Client: How does a binder cover a hydrophobic patch bordered by both positive and negative charges? My target is the glucose-specific phosphotransferase enzyme IIA component from Bacillota.

Target: MSNQENVFETILAPMTGTAVAITEVPDPIFIEKILGDGIAIVPTEGKVVSPVDGTVSKVAETGHIYAVTSDNGVEVVIHVGLETVALNGKCFQIHVKEGDKVKAGDLLADADLEFIKETGRNSITPIVIGSSLEGKELVCEEGEVQAGKTVIMEIKQK

Starting minibinder: NYEGELSYEERKKKAEELAKKILDLFEKVAKKGSITARELIDLIILILDFAYYGKGSDVKKYLKEYKKLFKAVN

Predicted complex (target, then binder):
Amino acid sequence: MSNQENVFETILAPMTGTAVAITEVPDPIFIEKILGDGIAIVPTEGKVVSPVDGTVSKVAETGHIYAVTSDNGVEVVIHVGLETVALNGKCFQIHVKEGDKVKAGDLLADADLEFIKETGRNSITPIVIGSSLEGKELVCEEGEVQAGKTVIMEIKQK
Amino acid sequence: NYEGELSYEERKKKAEELAKKILDLFEKVAKKGSITARELIDLIILILDFAYYGKGSDVKKYLKEYKKLFKAVN
Repeated sequence: MSNQENVFETILAPMTGTAVAITEVPDPIFIEKILGDGIAIVPTEGKVVSPVDGTVSKVAETGHIYAVTSDNGVEVVIHVGLETVALNGKCFQIHVKEGDKVKAGDLLADADLEFIKETGRNSITPIVIGSSLEGKELVCEEGEVQAGKTVIMEIKQK
Repeated sequence: NYEGELSYEERKKKAEELAKKILDLFEKVAKKGSITARELIDLIILILDFAYYGKGSDVKKYLKEYKKLFKAVN
């Protein structure tokens, strides 16, 4: 899989689907990586799980954004779908609160992907590193992924 | 076409509420002379939501300020 000798953090897929480059997200904010480098998933299933062992650091009121701070201090931000804030929580079931301790693969939320699609919205889900990568390298793994099982990103020491 | 979408006036009010939160956080950071990682994440979320409701020129301004503050944390 990867060289374990210099791996600082292993990040698992938070959703099942197809992992693609963050530059394939049709939203300039994500393409330009202003909010952080990362990857995206085109999901086929609505379960959203923690990508790391850590603590839930943020849950958006409408359930469209989750952040988990890993035990190593890496902040992983998951934005479920695009423009989904406008759905006012109708397509999300939130299963966690800020401060909850989680292990990789623990359920954070259920998203109703069919509802999102019916509103004409894109379910593609950017996953960005919201903490410093100074002195580190982010390696992304594209392709078919399973929630809580497939490695999608590794942060390596330089 | 989602039938429950906000009206023009409701969207404008939502944008104004989000902008106030963003500007209040910028002001707090300026008074402290520092920014925490938590405050950066809060700004990410606020700006992402604002980008849906607010004016593109304001989005660009907030992203520019965010970028400066992110570098300051690093």

Consultant: It has to bury nonpolar surface without stranding charged groups away from water. All structures and outcomes here are computed, not measured.

Client: Does the binder mutant Tyr2Glu+Asn74Leu favour or disfavour binding?

Consultant: It is predicted to disfavour binding, so the start remains the parent. Loop residue Tyr2 lies against target Leu87, Phe115 and Thr119 and hydrogen-bonds to target Lys90, while Asn74 meets target Ser132. The mutant cannot be placed reliably; losing the ring may contribute.

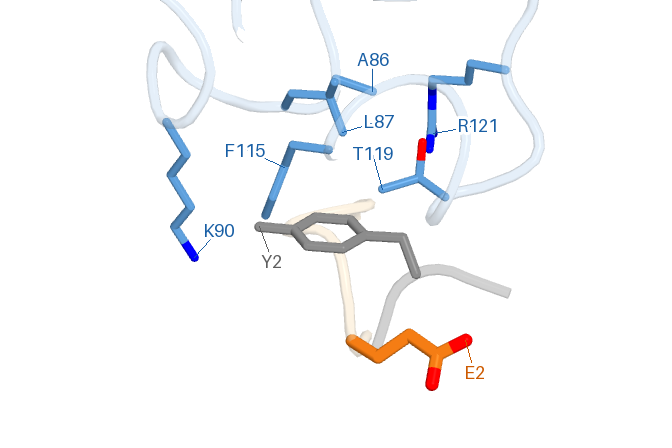
Tyr2Glu overlaid on the parent's pose near target Leu87, Lys90 and Phe115, with the old side chain gray, the new orange and target residues blue. These views use one predicted model apiece and draw its polar contacts as dashes; the text goes by what most predictions agree on, which may be fewer bonds.

Client: Does Arg38Glu+Ile45Glu+Tyr66Leu make the binder stick better?

Consultant: No, predicted binding is far worse, with no dependable pose. In the parent's second helix, Arg38 pairs with target Glu98, and Ile45 rests on target Lys58 and Ile65; third-helix Tyr66 covers target Leu35. The glutamates may bring repulsion and buried charge.

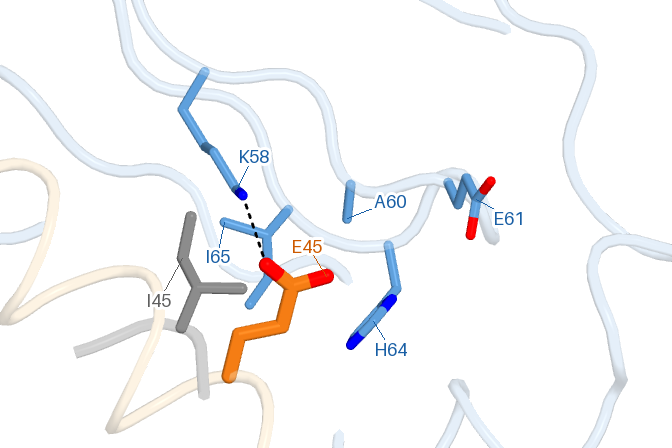
Ile45Glu beside target Lys58, His64 and Ile65.

Client: What does Tyr52Asn do to binding?

Consultant: It weakens predicted binding and leaves the placement uncertain. Second-helix Tyr52 spans target Glu83, Val85 and Ala86 and hydrogen-bonds to target Arg121. Asparagine is probably too short and polar to replace it.

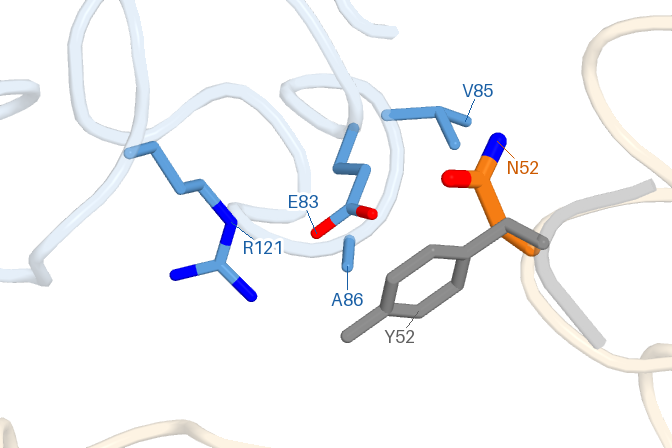
Tyr52Asn with target Glu83, Val85, Ala86 and Arg121.

Client: Is Asn74Lys favourable or unfavourable?

Consultant: Neither, by prediction, so the parent stays. The binder's last residue gives up target Ser132, while its Ile41 gains target Lys58. That terminal contact seems to matter little.

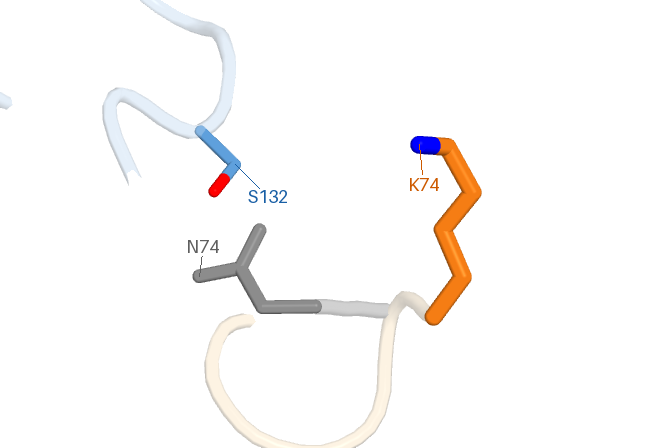
Asn74Lys near target Ser132.

Client: Does Asp49Leu+Leu63Arg+Phe70Ile improve binding?

Consultant: No, modelled binding is much worse, and no clear arrangement emerges. Binder Asp49 had hydrogen-bonded to target His64, Leu63 had covered target Ile34 and Leu35, and Phe70 had grazed the target's Gly130 loop. Losing the hydrogen bond and charging a nonpolar contact could both hurt.

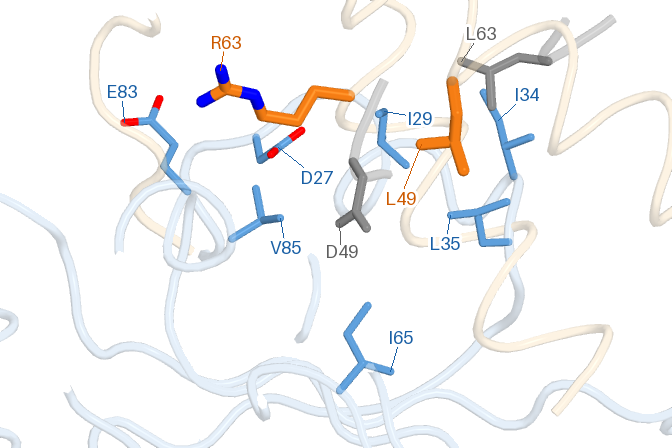
Asp49Leu+Leu63Arg overlaid on the parent's pose near target Ile34, Leu35 and Val85.

Client: What is the effect of Glu5Ala+Tyr52Phe+Tyr53Thr?

Consultant: It greatly weakens predicted binding, leaving no trustworthy pose. It removes the binder's Glu5 charge and Tyr52 hydroxyl, both plausible anchors to target Arg121, and the Tyr53 ring on target Val85. Their effects cannot be separated.

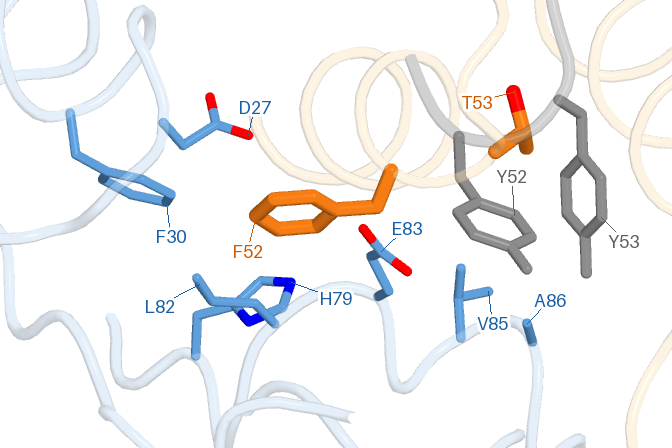
Tyr52Phe+Tyr53Thr near target Glu83, Val85 and Ala86.

Client: Does Ala51Gly+Asn74Gln favour or disfavour binding?

Consultant: It favours predicted binding and becomes the parent. Second-helix position 51 only brushes target Ile29 before and after, while position 74 trades packing against target Ser132 for glancing contact with it and target Glu134. These contacts do not explain the gain.

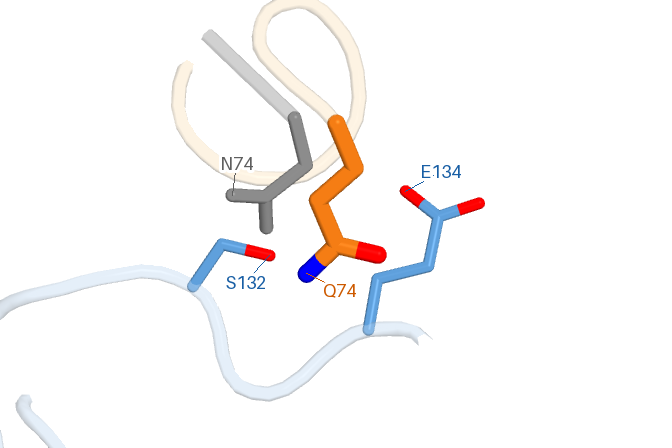
Asn74Gln near target Ser132 and Glu134.

Client: Does Tyr2Ala+Asp49Lys+Lys67His stick better than this parent?

Consultant: No, it is predicted to bind far worse, with its position unresolved. Alanine removes the ring lying on target Leu87, Lys90 and Phe115, and lysine probably cannot replace Asp49's hydrogen bond to target His64. Binder Lys67 had only skimmed target Ile34.

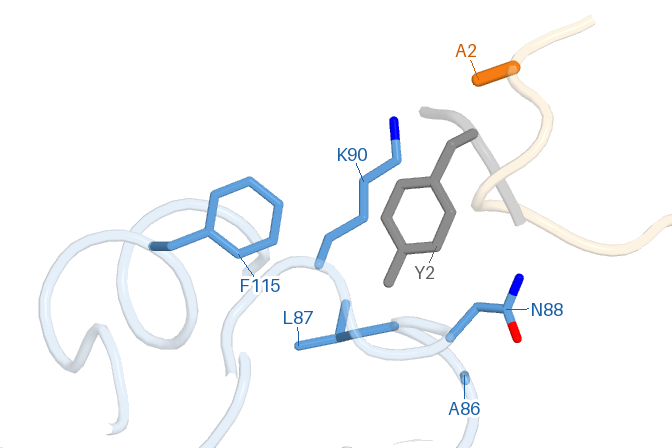
Tyr2Ala overlaid on the parent's pose near target Leu87, Lys90 and Phe115.

Client: What does Tyr2Glu+Ile44Leu do?

Consultant: It sharply weakens computed binding, without a credible pose. The binder again loses Tyr2, which also hydrogen-bonds to the backbone of target Leu87, and reshapes Ile44, which sits on target Leu35. Tyr2 looks important, though none of these mutants isolates it.

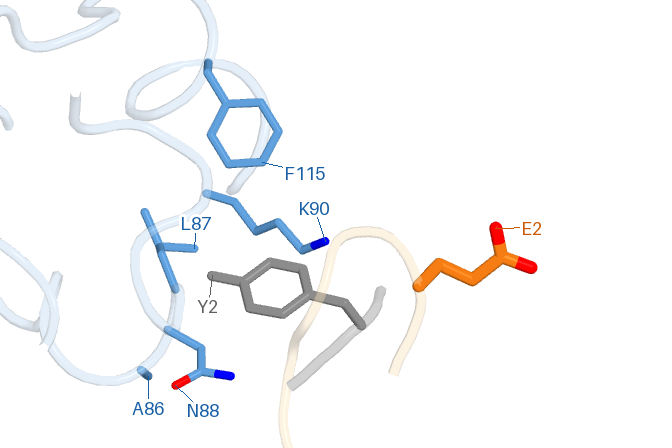
Tyr2Glu beside target Leu87, Lys90 and Phe115.

Client: Is binding favoured or disfavoured by Arg38Leu?

Consultant: Favoured, in the prediction, and the mutation is carried forward. Arginine forms a salt bridge with target Glu98 but sits near the positive target Lys58. Leucine packs against that lysine instead, perhaps gaining more from packing and relieved repulsion than the bridge supplied.

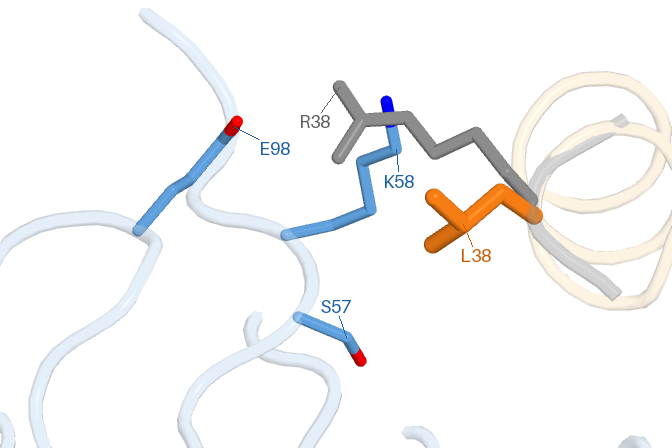
Arg38Leu with target Ser57, Lys58 and Glu98.

Client: Does Ile41Ala tighten binding?

Consultant: Yes, predicted binding improves, making this the parent. The smaller second-helix residue keeps target Lys58 but leaves target Glu75 and Gly130. Binder Ile44 gains target Val77, although Glu5 loses its salt bridge to target Arg121. Less bulk may let the helix settle better.

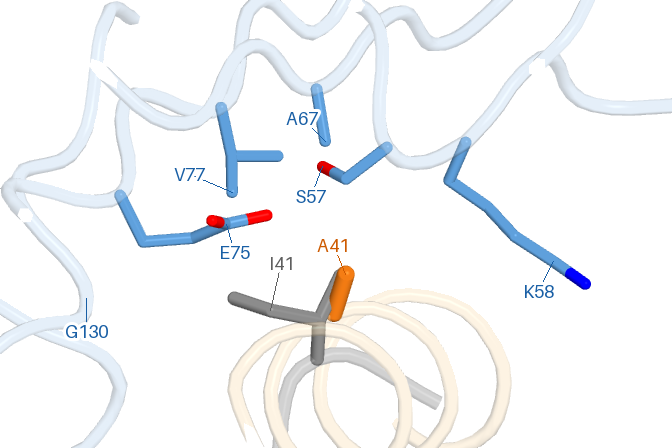
Ile41Ala among target Lys58, Glu75, Val77 and Gly130.

Client: How does Leu40Lys+Leu63Ala affect binding?

Consultant: It weakens modelled binding severely. Binder Leu40 rests against target Glu75, which lysine scarcely reaches despite its opposite charge. Position 63 shifts from target Ile29 to Ile34; binder Leu48 also loses target Ile29, while binder Val59 gains it. Poorer nonpolar packing is a likely cause.

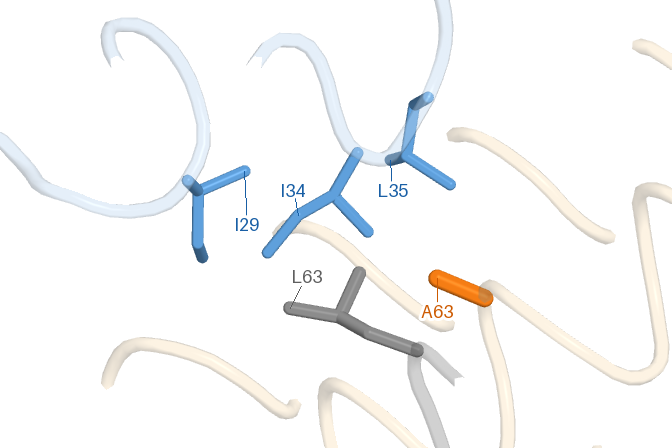
Leu63Ala near target Ile29, Ile34 and Leu35.

Client: Does Leu38Arg+Asp42Glu+Tyr62Ala help or hinder binding?

Consultant: It is predicted to help, and all three mutations enter the parent. Arg38 regains its salt bridge to target Glu98, along with its proximity to target Lys58. Glu42 still lies against that lysine but lacks aspartate's salt bridge. Binder position 62 has no stable contact either way, and Ile44 gains target Gly130. No single mutation can take the credit.

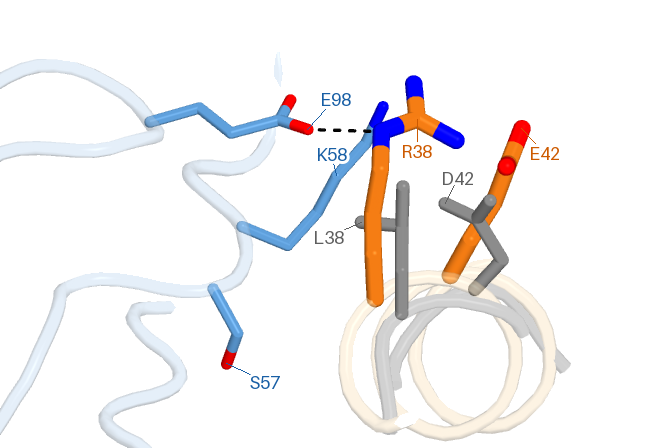
Leu38Arg+Asp42Glu with target Ser57, Lys58 and Glu98.

Client: Does Leu40Tyr make it stick better?

Consultant: No, expected binding is far worse. Tyrosine gives up target Glu75 and just grazes target Gly130. Despite gains at binder Tyr2 and Glu5, Leu48 loses target Ile29 and Leu63 loses target Leu35, suggesting that the ring disturbs the wider fit.

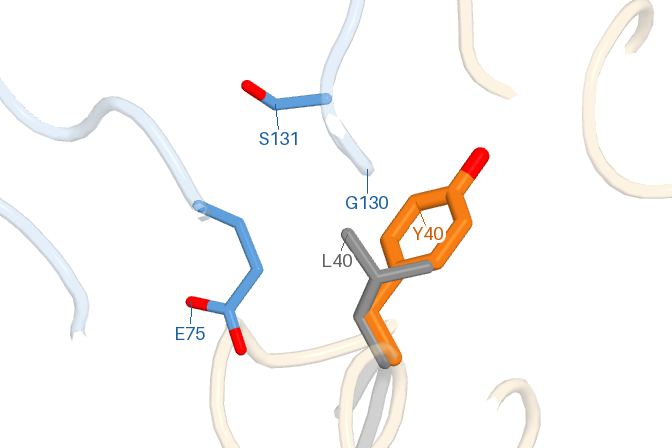
Leu40Tyr near target Glu75, Gly130 and Ser131.

Client: What does Leu40Ala do?

Consultant: It weakens predicted binding. Alanine likewise loses target Glu75 and hardly reaches target Gly130, and contacts gained elsewhere do not compensate. Leucine's size and shape apparently suit this spot.

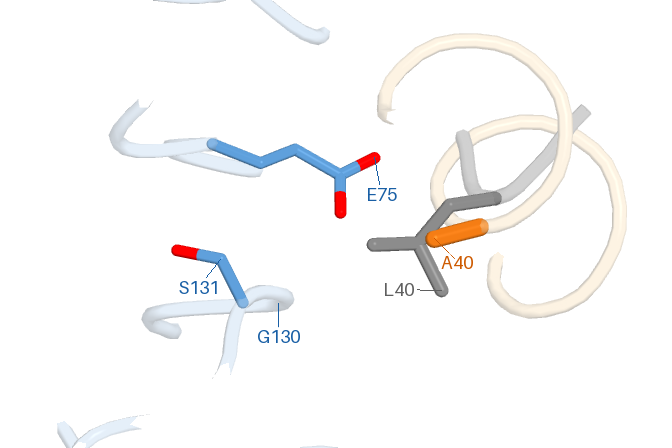
Leu40Ala near target Glu75, Gly130 and Ser131.

Client: Does Gln74Asn favour or disfavour binding?

Consultant: It does neither in the model, so glutamine stays. Asparagine still touches target Ser132 but loses the hydrogen bond, and binder Phe70 loses target Gly130. This hints that Ala51Gly mattered in the earlier pair, though the background has changed.

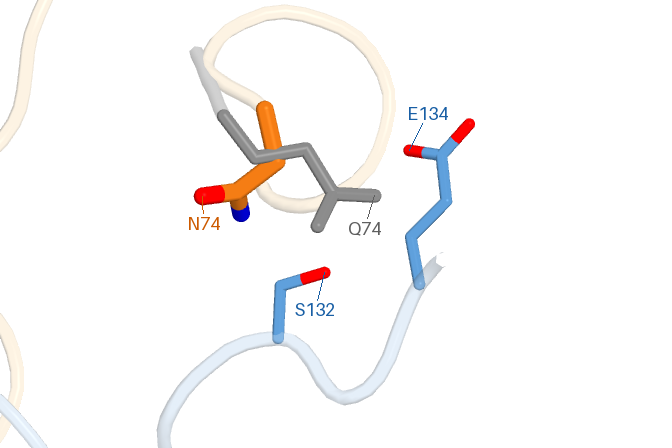
Gln74Asn beside target Ser132 and Glu134.

Client: Does Leu63Phe improve binding?

Consultant: No, predicted binding is worse. Phenylalanine keeps target Ile29 and Ile34 but loses target Leu35, and neighbouring binder Tyr66 loses target Ile34 and Leu35. New contacts form elsewhere, but the ring may hold the third helix off this patch.

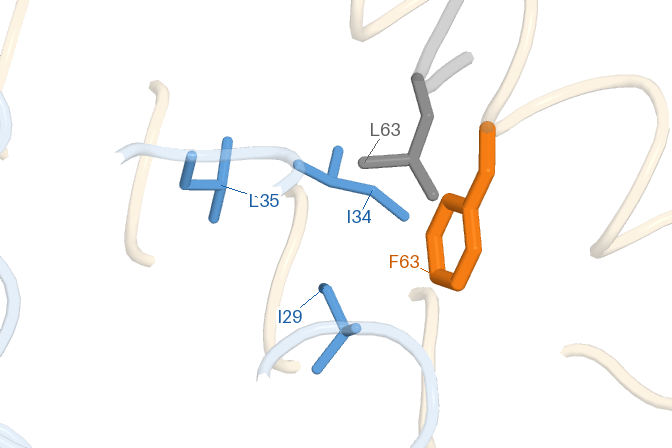
Leu63Phe with target Ile29, Ile34 and Leu35.

Client: Which design ranks best overall?

Consultant: The one carrying Ile41Ala+Asp42Glu+Ala51Gly+Tyr62Ala+Asn74Gln. It is predicted to bind far better than the start, with a confidently modelled interface.

Its sequence: NYEGELSYEERKKKAEELAKKILDLFEKVAKKGSITARELAELIILILDFGYYGKGSDVKKALKEYKKLFKAVQ

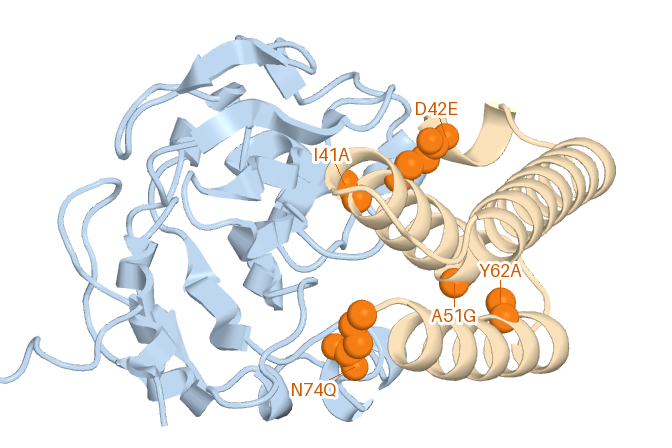
The final complex, with the target pale blue, the binder pale orange and side chains differing from the start as orange spheres.

Client: What does this target want from a binder?

Consultant: The predictions favour an aliphatic centre: binder Ile44, Ile45, Ile47, Leu48 and Leu63 over the target surface that includes Ile29, Phe30, Ile34, Leu35, Ile65 and Val77. Around it they favour Leu40 against target Glu75, Tyr52 on target Val85, and a small residue at binder position 41. Tyr2 by target Leu87, Tyr66 on target Leu35 and Asp49 bonded to target His64 also look worth keeping, though that evidence comes from combined mutations.

Binder position 74 tolerates several polar side chains, and position 38 can carry leucine or arginine, perhaps depending on its neighbours. The predictions argue against aromatic rings at 40 or 63, shrinking 40 or 52, and, less certainly, putting charges into the nonpolar centre.